Engineer: The target is a bacterial four helix bundle protein: MNLEELEVYQLSMEFGENIWNIVAKWNYFEKDTVGKQLVKSADSIAANLSEGFGRYFYKENRQFCYYSRGSLFEARTWITKAHNRKLINENDFNKFIESLDYIGKKLNNYIKSIGKNQ

The starting binder is a nanobody: QVQLVESGGGSVQAGGSLRLSCAASGYDLSYSIAGWFRQAPGKEREGVAALRRILGSTYYADSVKGRFTVSLDNAKNTVYLQMNSLKPEDTALYYCAAAESKNINSLSPSDVDYWGQGTQVTVSA

Modelled complex:
Amino acid sequence: MNLEELEVYQLSMEFGENIWNIVAKWNYFEKDTVGKQLVKSADSIAANLSEGFGRYFYKENRQFCYYSRGSLFEARTWITKAHNRKLINENDFNKFIESLDYIGKKLNNYIKSIGKNQ
Amino acid sequence: QVQLVESGGGSVQAGGSLRLSCAASGYDLSYSIAGWFRQAPGKEREGVAALRRILGSTYYADSVKGRFTVSLDNAKNTVYLQMNSLKPEDTALYYCAAAESKNINSLSPSDVDYWGQGTQVTVSA
């Protein structure tokens, strides 16, 4: 299986693009503070998955999946802060939270699958 | 069994509007890519518009941006295509399509898992 065929990776990459598109509309102060942290944490979901996927040992892969899950919760925090600061509206906030919950479920299932096919 | 059933096609003069509907049964559209392709006589089937509701992602072909809007009614498991400012070049057979876990920005007919039967849209000058 190639990295690009992994469902949770595909969804995480798409989520990162959606976050980029919303933050790109913000003014400089918003981008330089909340925006930097949100984009970083959102992109780290997929980045950590890809690093774990490249590891020889299943334990290392799982550890990077845990880092990915950590980034997912960090992104949730920055989305919540962005919403509280009126940088994203209620509709977009609800969509992003639903997206992260869905990705989180897929990530947990992927973690469970590591090393089970041998 | 999965069924995608289109409706709302028809004939309209240039500048007019139509709304296509696609009701799905046996398949939950809210987690997949759901959208629309079209095929004009003598041409290849092309992607028109799509969405992945769970992520809030959308795709529009350049030729329809600003004129067409794709949306999903999750409760009715139905995807819509609102077509405004219709042009004669929009004349085609329109197909509802669903695809799992594909890149929404790179639509190909070979990526589609389920097709509708098609509904004809004809735009006269």

How does it sit?

Analyst: It lies against a helical surface, mainly through CDR2. The structures and binding effects here are computed and would still need testing in the laboratory. Numbering is sequential along each chain, not an antibody scheme.

In CDR2, Arg52 packs against the target's Leu11 and Glu14 and forms a salt bridge with Glu14, while Arg53 pairs with Glu98. Ile54 rests on the target's Glu98 and Tyr102, and Leu55 on Leu11, Glu14 and Ser99; they make backbone hydrogen bonds to Ser99 and Asn18, respectively. The binder's Ser57 hydrogen-bonds to Glu14 and Asn18. From CDR1, Tyr31 leans on the target's Tyr102, and from CDR3, Ser101 meets Glu7 and Gln10. This design is the reference until a mutant outperforms it.

Engineer: What do Y31M, R52M and R53S do together?

Analyst: They are predicted to impair binding severely, and the mutant has no reliable placement. The binder gives up the aromatic ring that lies on the target's Tyr102 and the positive charges facing Glu14 and Glu98. Any of these losses could contribute.

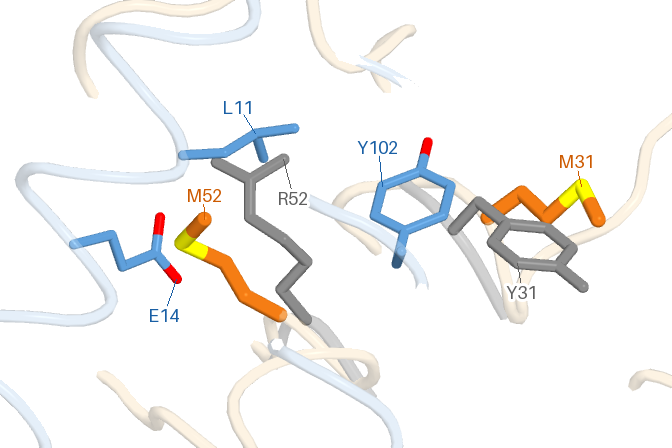
Y31M and R52M, overlaid on the reference pose near Leu11, Glu14 and Tyr102, with old side chains gray, new ones orange and target residues blue. In every panel, a dashed line is a polar contact in that particular model; only those that persist from model to model count as bonds in the text.

Engineer: How about R53H, I54S and L55A?

Analyst: The modelled interaction gets much weaker, with no convincing pose. Serine and alanine offer far less nonpolar surface than Ile54 and Leu55 present to the target's Tyr102 and Leu11. Histidine also replaces the arginine paired with Glu98, so the cause cannot be narrowed down.

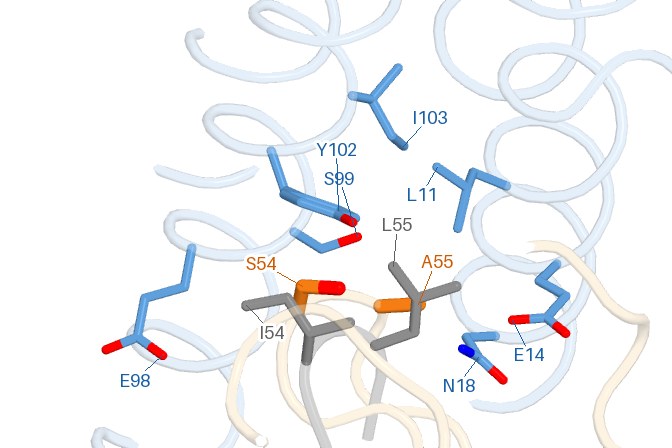
L55A and I54S, with target residues including Leu11, Ser99 and Tyr102.

Engineer: And R52E with R53L and G56T?

Analyst: That combination is predicted to destabilize the complex greatly, leaving its geometry uncertain. Glu52 would face the target's Glu14 with a like charge, and leucine cannot form a salt bridge with Glu98. Threonine adds bulk where the binder's Gly56 just grazes Asn18. These effects are not separable here.

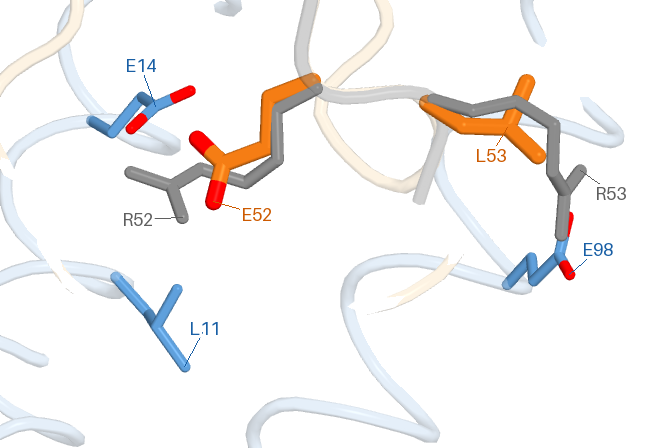
R52E and R53L, overlaid on the reference pose near the target's Leu11, Glu14 and Glu98.

Engineer: What happens with Y31P, R52S and S101E?

Analyst: Predicted binding is heavily impaired, and no dependable pose emerges. Proline removes the binder's Tyr31 ring and constrains CDR1, while Ser52 lacks arginine's reach and charge. Glu101 would put an acid where serine hydrogen-bonds to the target's Glu7. Each is a plausible liability.

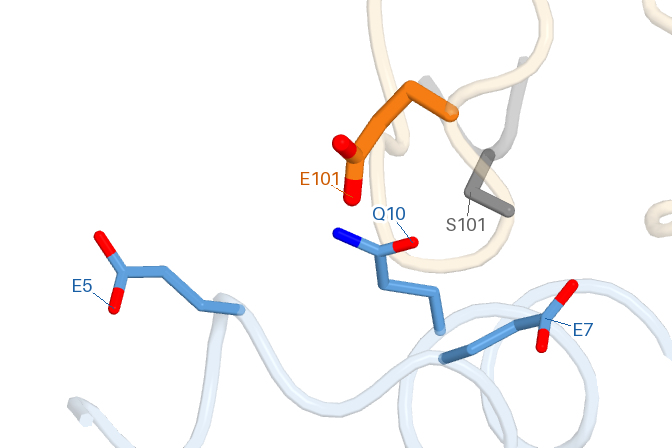
S101E, overlaid on the reference pose near the target's Glu5, Glu7 and Gln10.

Engineer: What about R52K alone?

Analyst: The modelled interaction becomes far weaker, and the nanobody cannot be placed with confidence. Lysine keeps the positive charge, so charge alone seems insufficient. Arginine's longer reach and flat guanidinium group, with its several hydrogen-bond donors, probably suit pairing with the target's Glu14 while lying against Leu11.

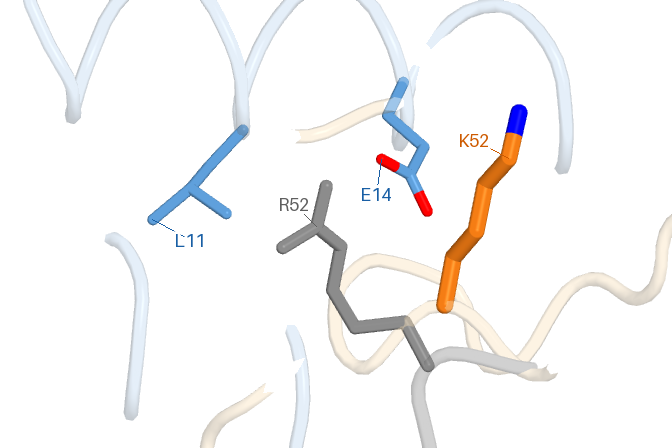
R52K, overlaid on the reference pose near the target's Leu11 and Glu14.

Engineer: How does a mutant with L55M, S101A and N105Q fare?

Analyst: It is predicted to improve binding and becomes the reference. Met55 keeps leucine's contacts, reaches the target's Phe15 as well, and adds a backbone hydrogen bond to Ser99. Ala101 loses serine's packing and hydrogen bond with Glu7 but retains the backbone bond to Gln10. Binder position 105 has no lasting contact before or after, and Arg52 stops packing on Glu14 while keeping the salt bridge. Flexible, nonpolar methionine may fit this patch better, though no mutant isolates its contribution.

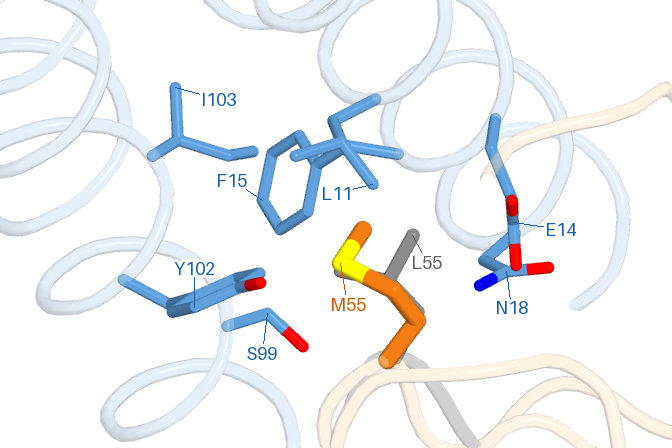
L55M, with target residues including Leu11, Phe15 and Ser99.

Engineer: From there, what do R52S, A101Y and I104L do?

Analyst: They are predicted to destabilize the complex severely, and the pose is unresolved. Ser52 cannot supply the salt bridge to the target's Glu14, and a tyrosine at binder position 101 might crowd the area around Gln10. Leucine reshapes a side chain that only brushes Glu14. Their individual shares are unknown.

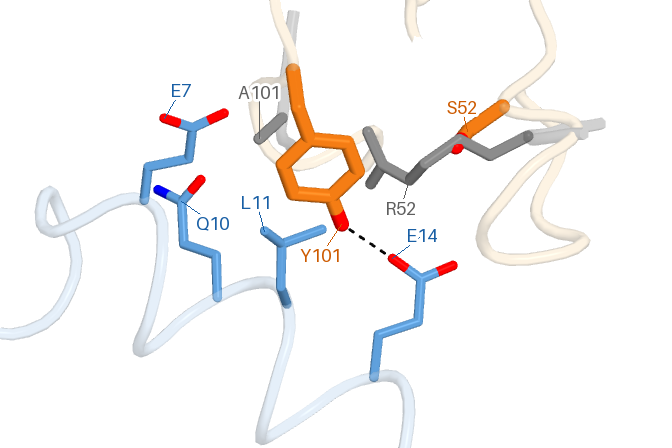
A101Y and R52S, with the target's Glu7, Gln10, Leu11 and Glu14.

Engineer: What does R52V do by itself?

Analyst: It is predicted to impair binding sharply, with no trustworthy pose. Valine is nonpolar, which might suit the target's Leu11, but it is short and offers Glu14 no charged partner. Arginine apparently serves both neighbours at once.

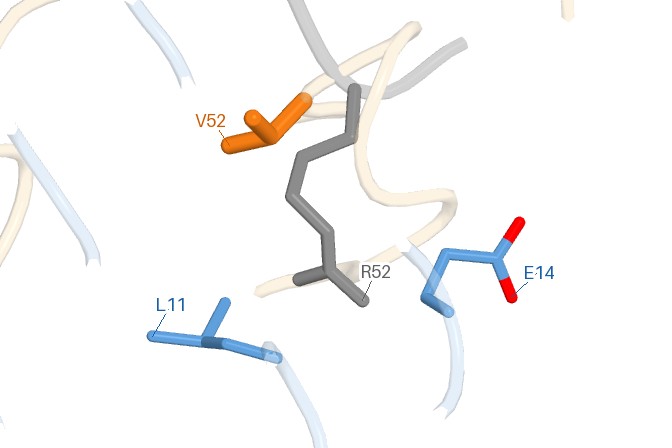
R52V, with the target's Leu11 and Glu14.

Engineer: And R53D?

Analyst: The modelled interaction gets much stronger, and this mutant is the new reference. Arg53 pairs with the target's Glu98, whereas Asp53 forms a salt bridge and a backbone hydrogen bond with Lys95. Opposite charges sit about a helical turn apart on the target, so reversing the binder's charge switches partners. The binder's Met55 also gains packing on Ile103 and loses its backbone bond to Ser99. The shorter side chain may let the loop seat more favorably.

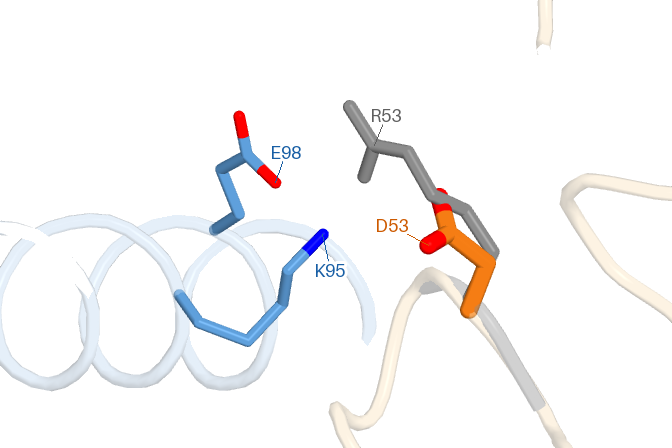
R53D, with the target's Lys95 and Glu98.

Engineer: What is the effect of I104S?

Analyst: It is predicted to destabilize the complex substantially. The binder's Ile104 makes only glancing contact with the target's Glu14, and serine makes none that persists. That small difference does not explain so large an effect. Isoleucine may support the shape of CDR3, but that is conjecture.

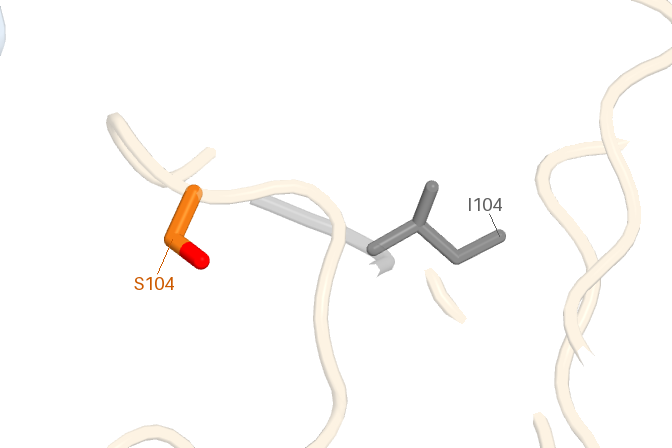
I104S, with the reference binder overlaid on the mutant's pose and no target residue near enough to draw.

Engineer: How do D53E, M55Q and G56W turn out?

Analyst: Predicted binding is greatly impaired, and no placement is convincing. Glu53 keeps the charge that suits the target's Lys95 but lengthens the side chain. Gln55 brings a polar amide to the patch around Leu11, Phe15 and Ile103. Tryptophan may not fit where the binder's Gly56 skims Asn18, Lys95 and Ser99. This mutant cannot tell us whether glutamate alone is tolerated.

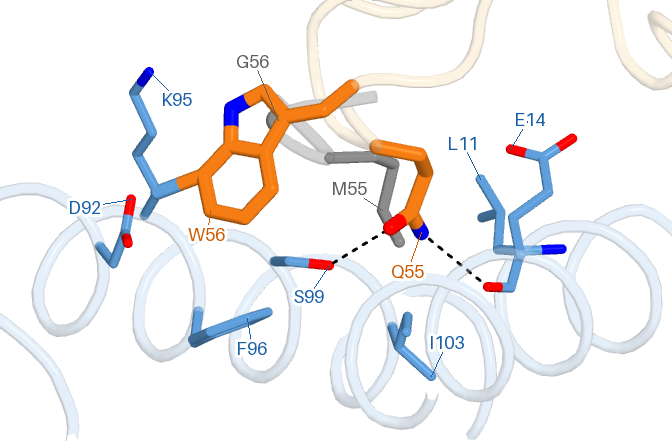
M55Q and G56W, with target residues including Leu11, Lys95, Phe96 and Ile103.

Engineer: What about R52H, M55N and A101Q?

Analyst: Together they make the modelled interaction far weaker, with the binding mode left unclear. Histidine is shorter than arginine and mostly neutral, probably a poor partner for the target's Glu14. Asparagine is short and polar where methionine covers nonpolar surface. Glutamine enlarges the binder's Ala101, which in the current reference packs on Glu7. None can be singled out.

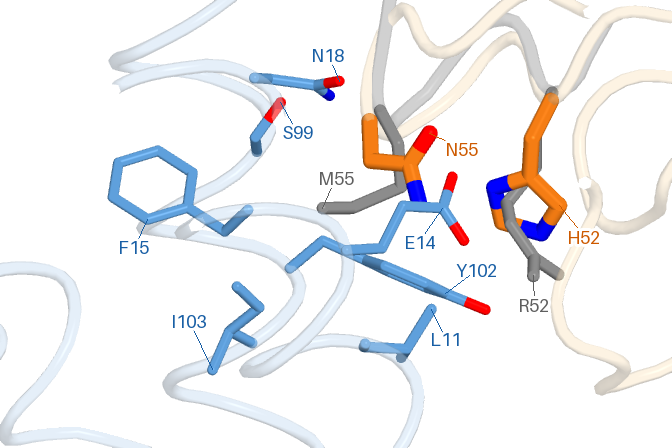
M55N and R52H, overlaid on the reference pose near target residues including Leu11, Glu14 and Phe15.

Engineer: And R52L on its own?

Analyst: A large destabilization of the complex is predicted, again without a reliable pose. Leucine might pack on the target's Leu11 but cannot pair with Glu14. Taken with lysine and valine, it suggests that neither positive charge nor nonpolar bulk alone replaces arginine.

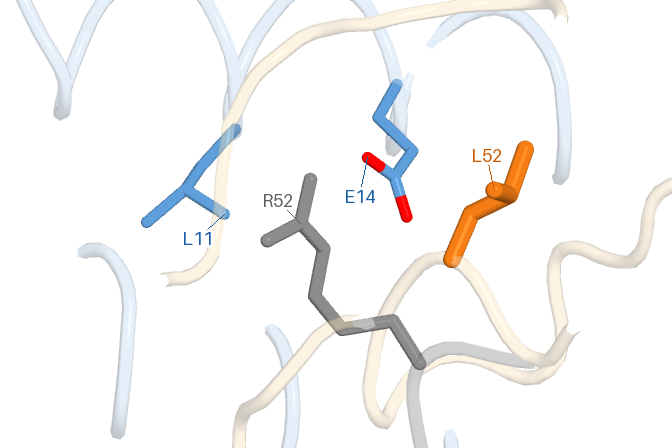
R52L, overlaid on the reference pose near the target's Leu11 and Glu14.

Engineer: What does S32A do?

Analyst: The modelled interaction is essentially unchanged, so the reference stays. Neither serine nor alanine at this CDR1 position keeps a consistent contact with the target. The hydroxyl seems dispensable, even right next to the binder's Tyr31.

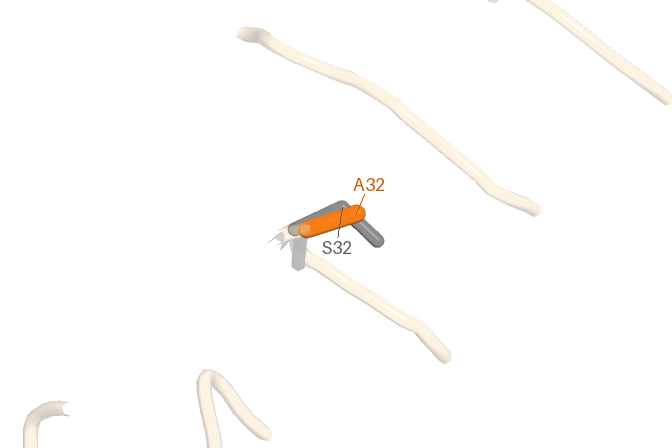
S32A, with no target residue near enough to draw.

Engineer: How does S57P compare?

Analyst: It is predicted to impair binding markedly, and the model finds no credible pose. The binder's Ser57 packs on the target's Glu14 and hydrogen-bonds to both Glu14 and Asn18. Proline has no hydroxyl or backbone NH to donate, and its ring restricts the backbone. Lost bonds, a distorted CDR2 or both could be responsible.

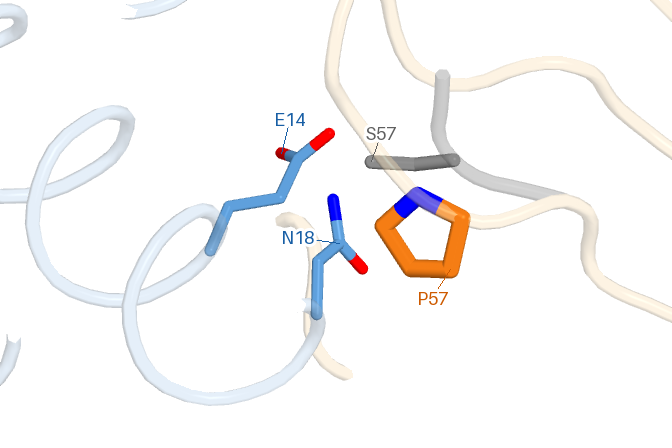
S57P, overlaid on the reference pose near the target's Glu14 and Asn18.

Engineer: And M55E?

Analyst: The modelled interaction gets much weaker, and the pose cannot be pinned down. In the reference, Met55 packs among the target's Leu11, Glu14, Phe15, Ser99 and Ile103. Glutamate would bring a charge into these largely nonpolar surroundings and beside another acid, both likely to be costly.

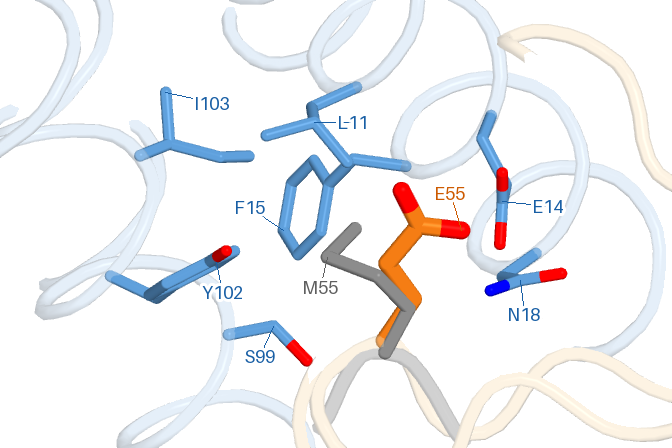
M55E, overlaid on the reference pose near target residues including Leu11, Glu14, Phe15 and Ile103.

Engineer: Which design comes out best overall?

Analyst: The one carrying R53D, L55M, S101A and N105Q: QVQLVESGGGSVQAGGSLRLSCAASGYDLSYSIAGWFRQAPGKEREGVAALRDIMGSTYYADSVKGRFTVSLDNAKNTVYLQMNSLKPEDTALYYCAAAEAKNIQSLSPSDVDYWGQGTQVTVSA

It is predicted to bind much more strongly than the starting design, although confidence in its modelled interface is only moderate.

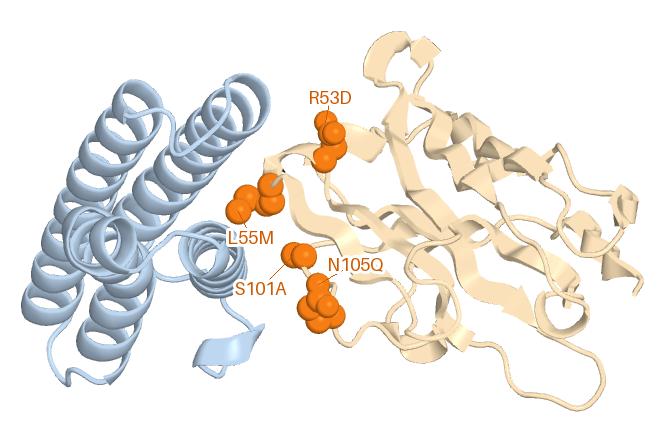
The whole final complex, with the target pale blue, the binder pale orange and side chains that differ from the start as orange spheres.

Engineer: What does this target want from a binder?

Analyst: The predictions favor a CDR2 that combines nonpolar packing with well-placed charges. They favor arginine at binder position 52, against the target's Leu11 and Glu14, and aspartate at 53, paired with Lys95. Position 55 suits a sizeable nonpolar side chain, here methionine, covering Leu11, Phe15 and Ile103. Ser57 supplies hydrogen bonds to Glu14 and Asn18. Around these, the binder's Ile54 and Tyr31 pack on the target's Tyr102 and the small Ala101 rests on Glu7, though none of those positions is varied alone.

The predictions argue against replacing Arg52, even with lysine, and against glutamate at 55, proline at 57 or serine at 104, despite Ile104's slight contact. Polar amides at 55 and larger residues at 56 or 101 also look unfavorable, but that evidence comes only from combined substitutions.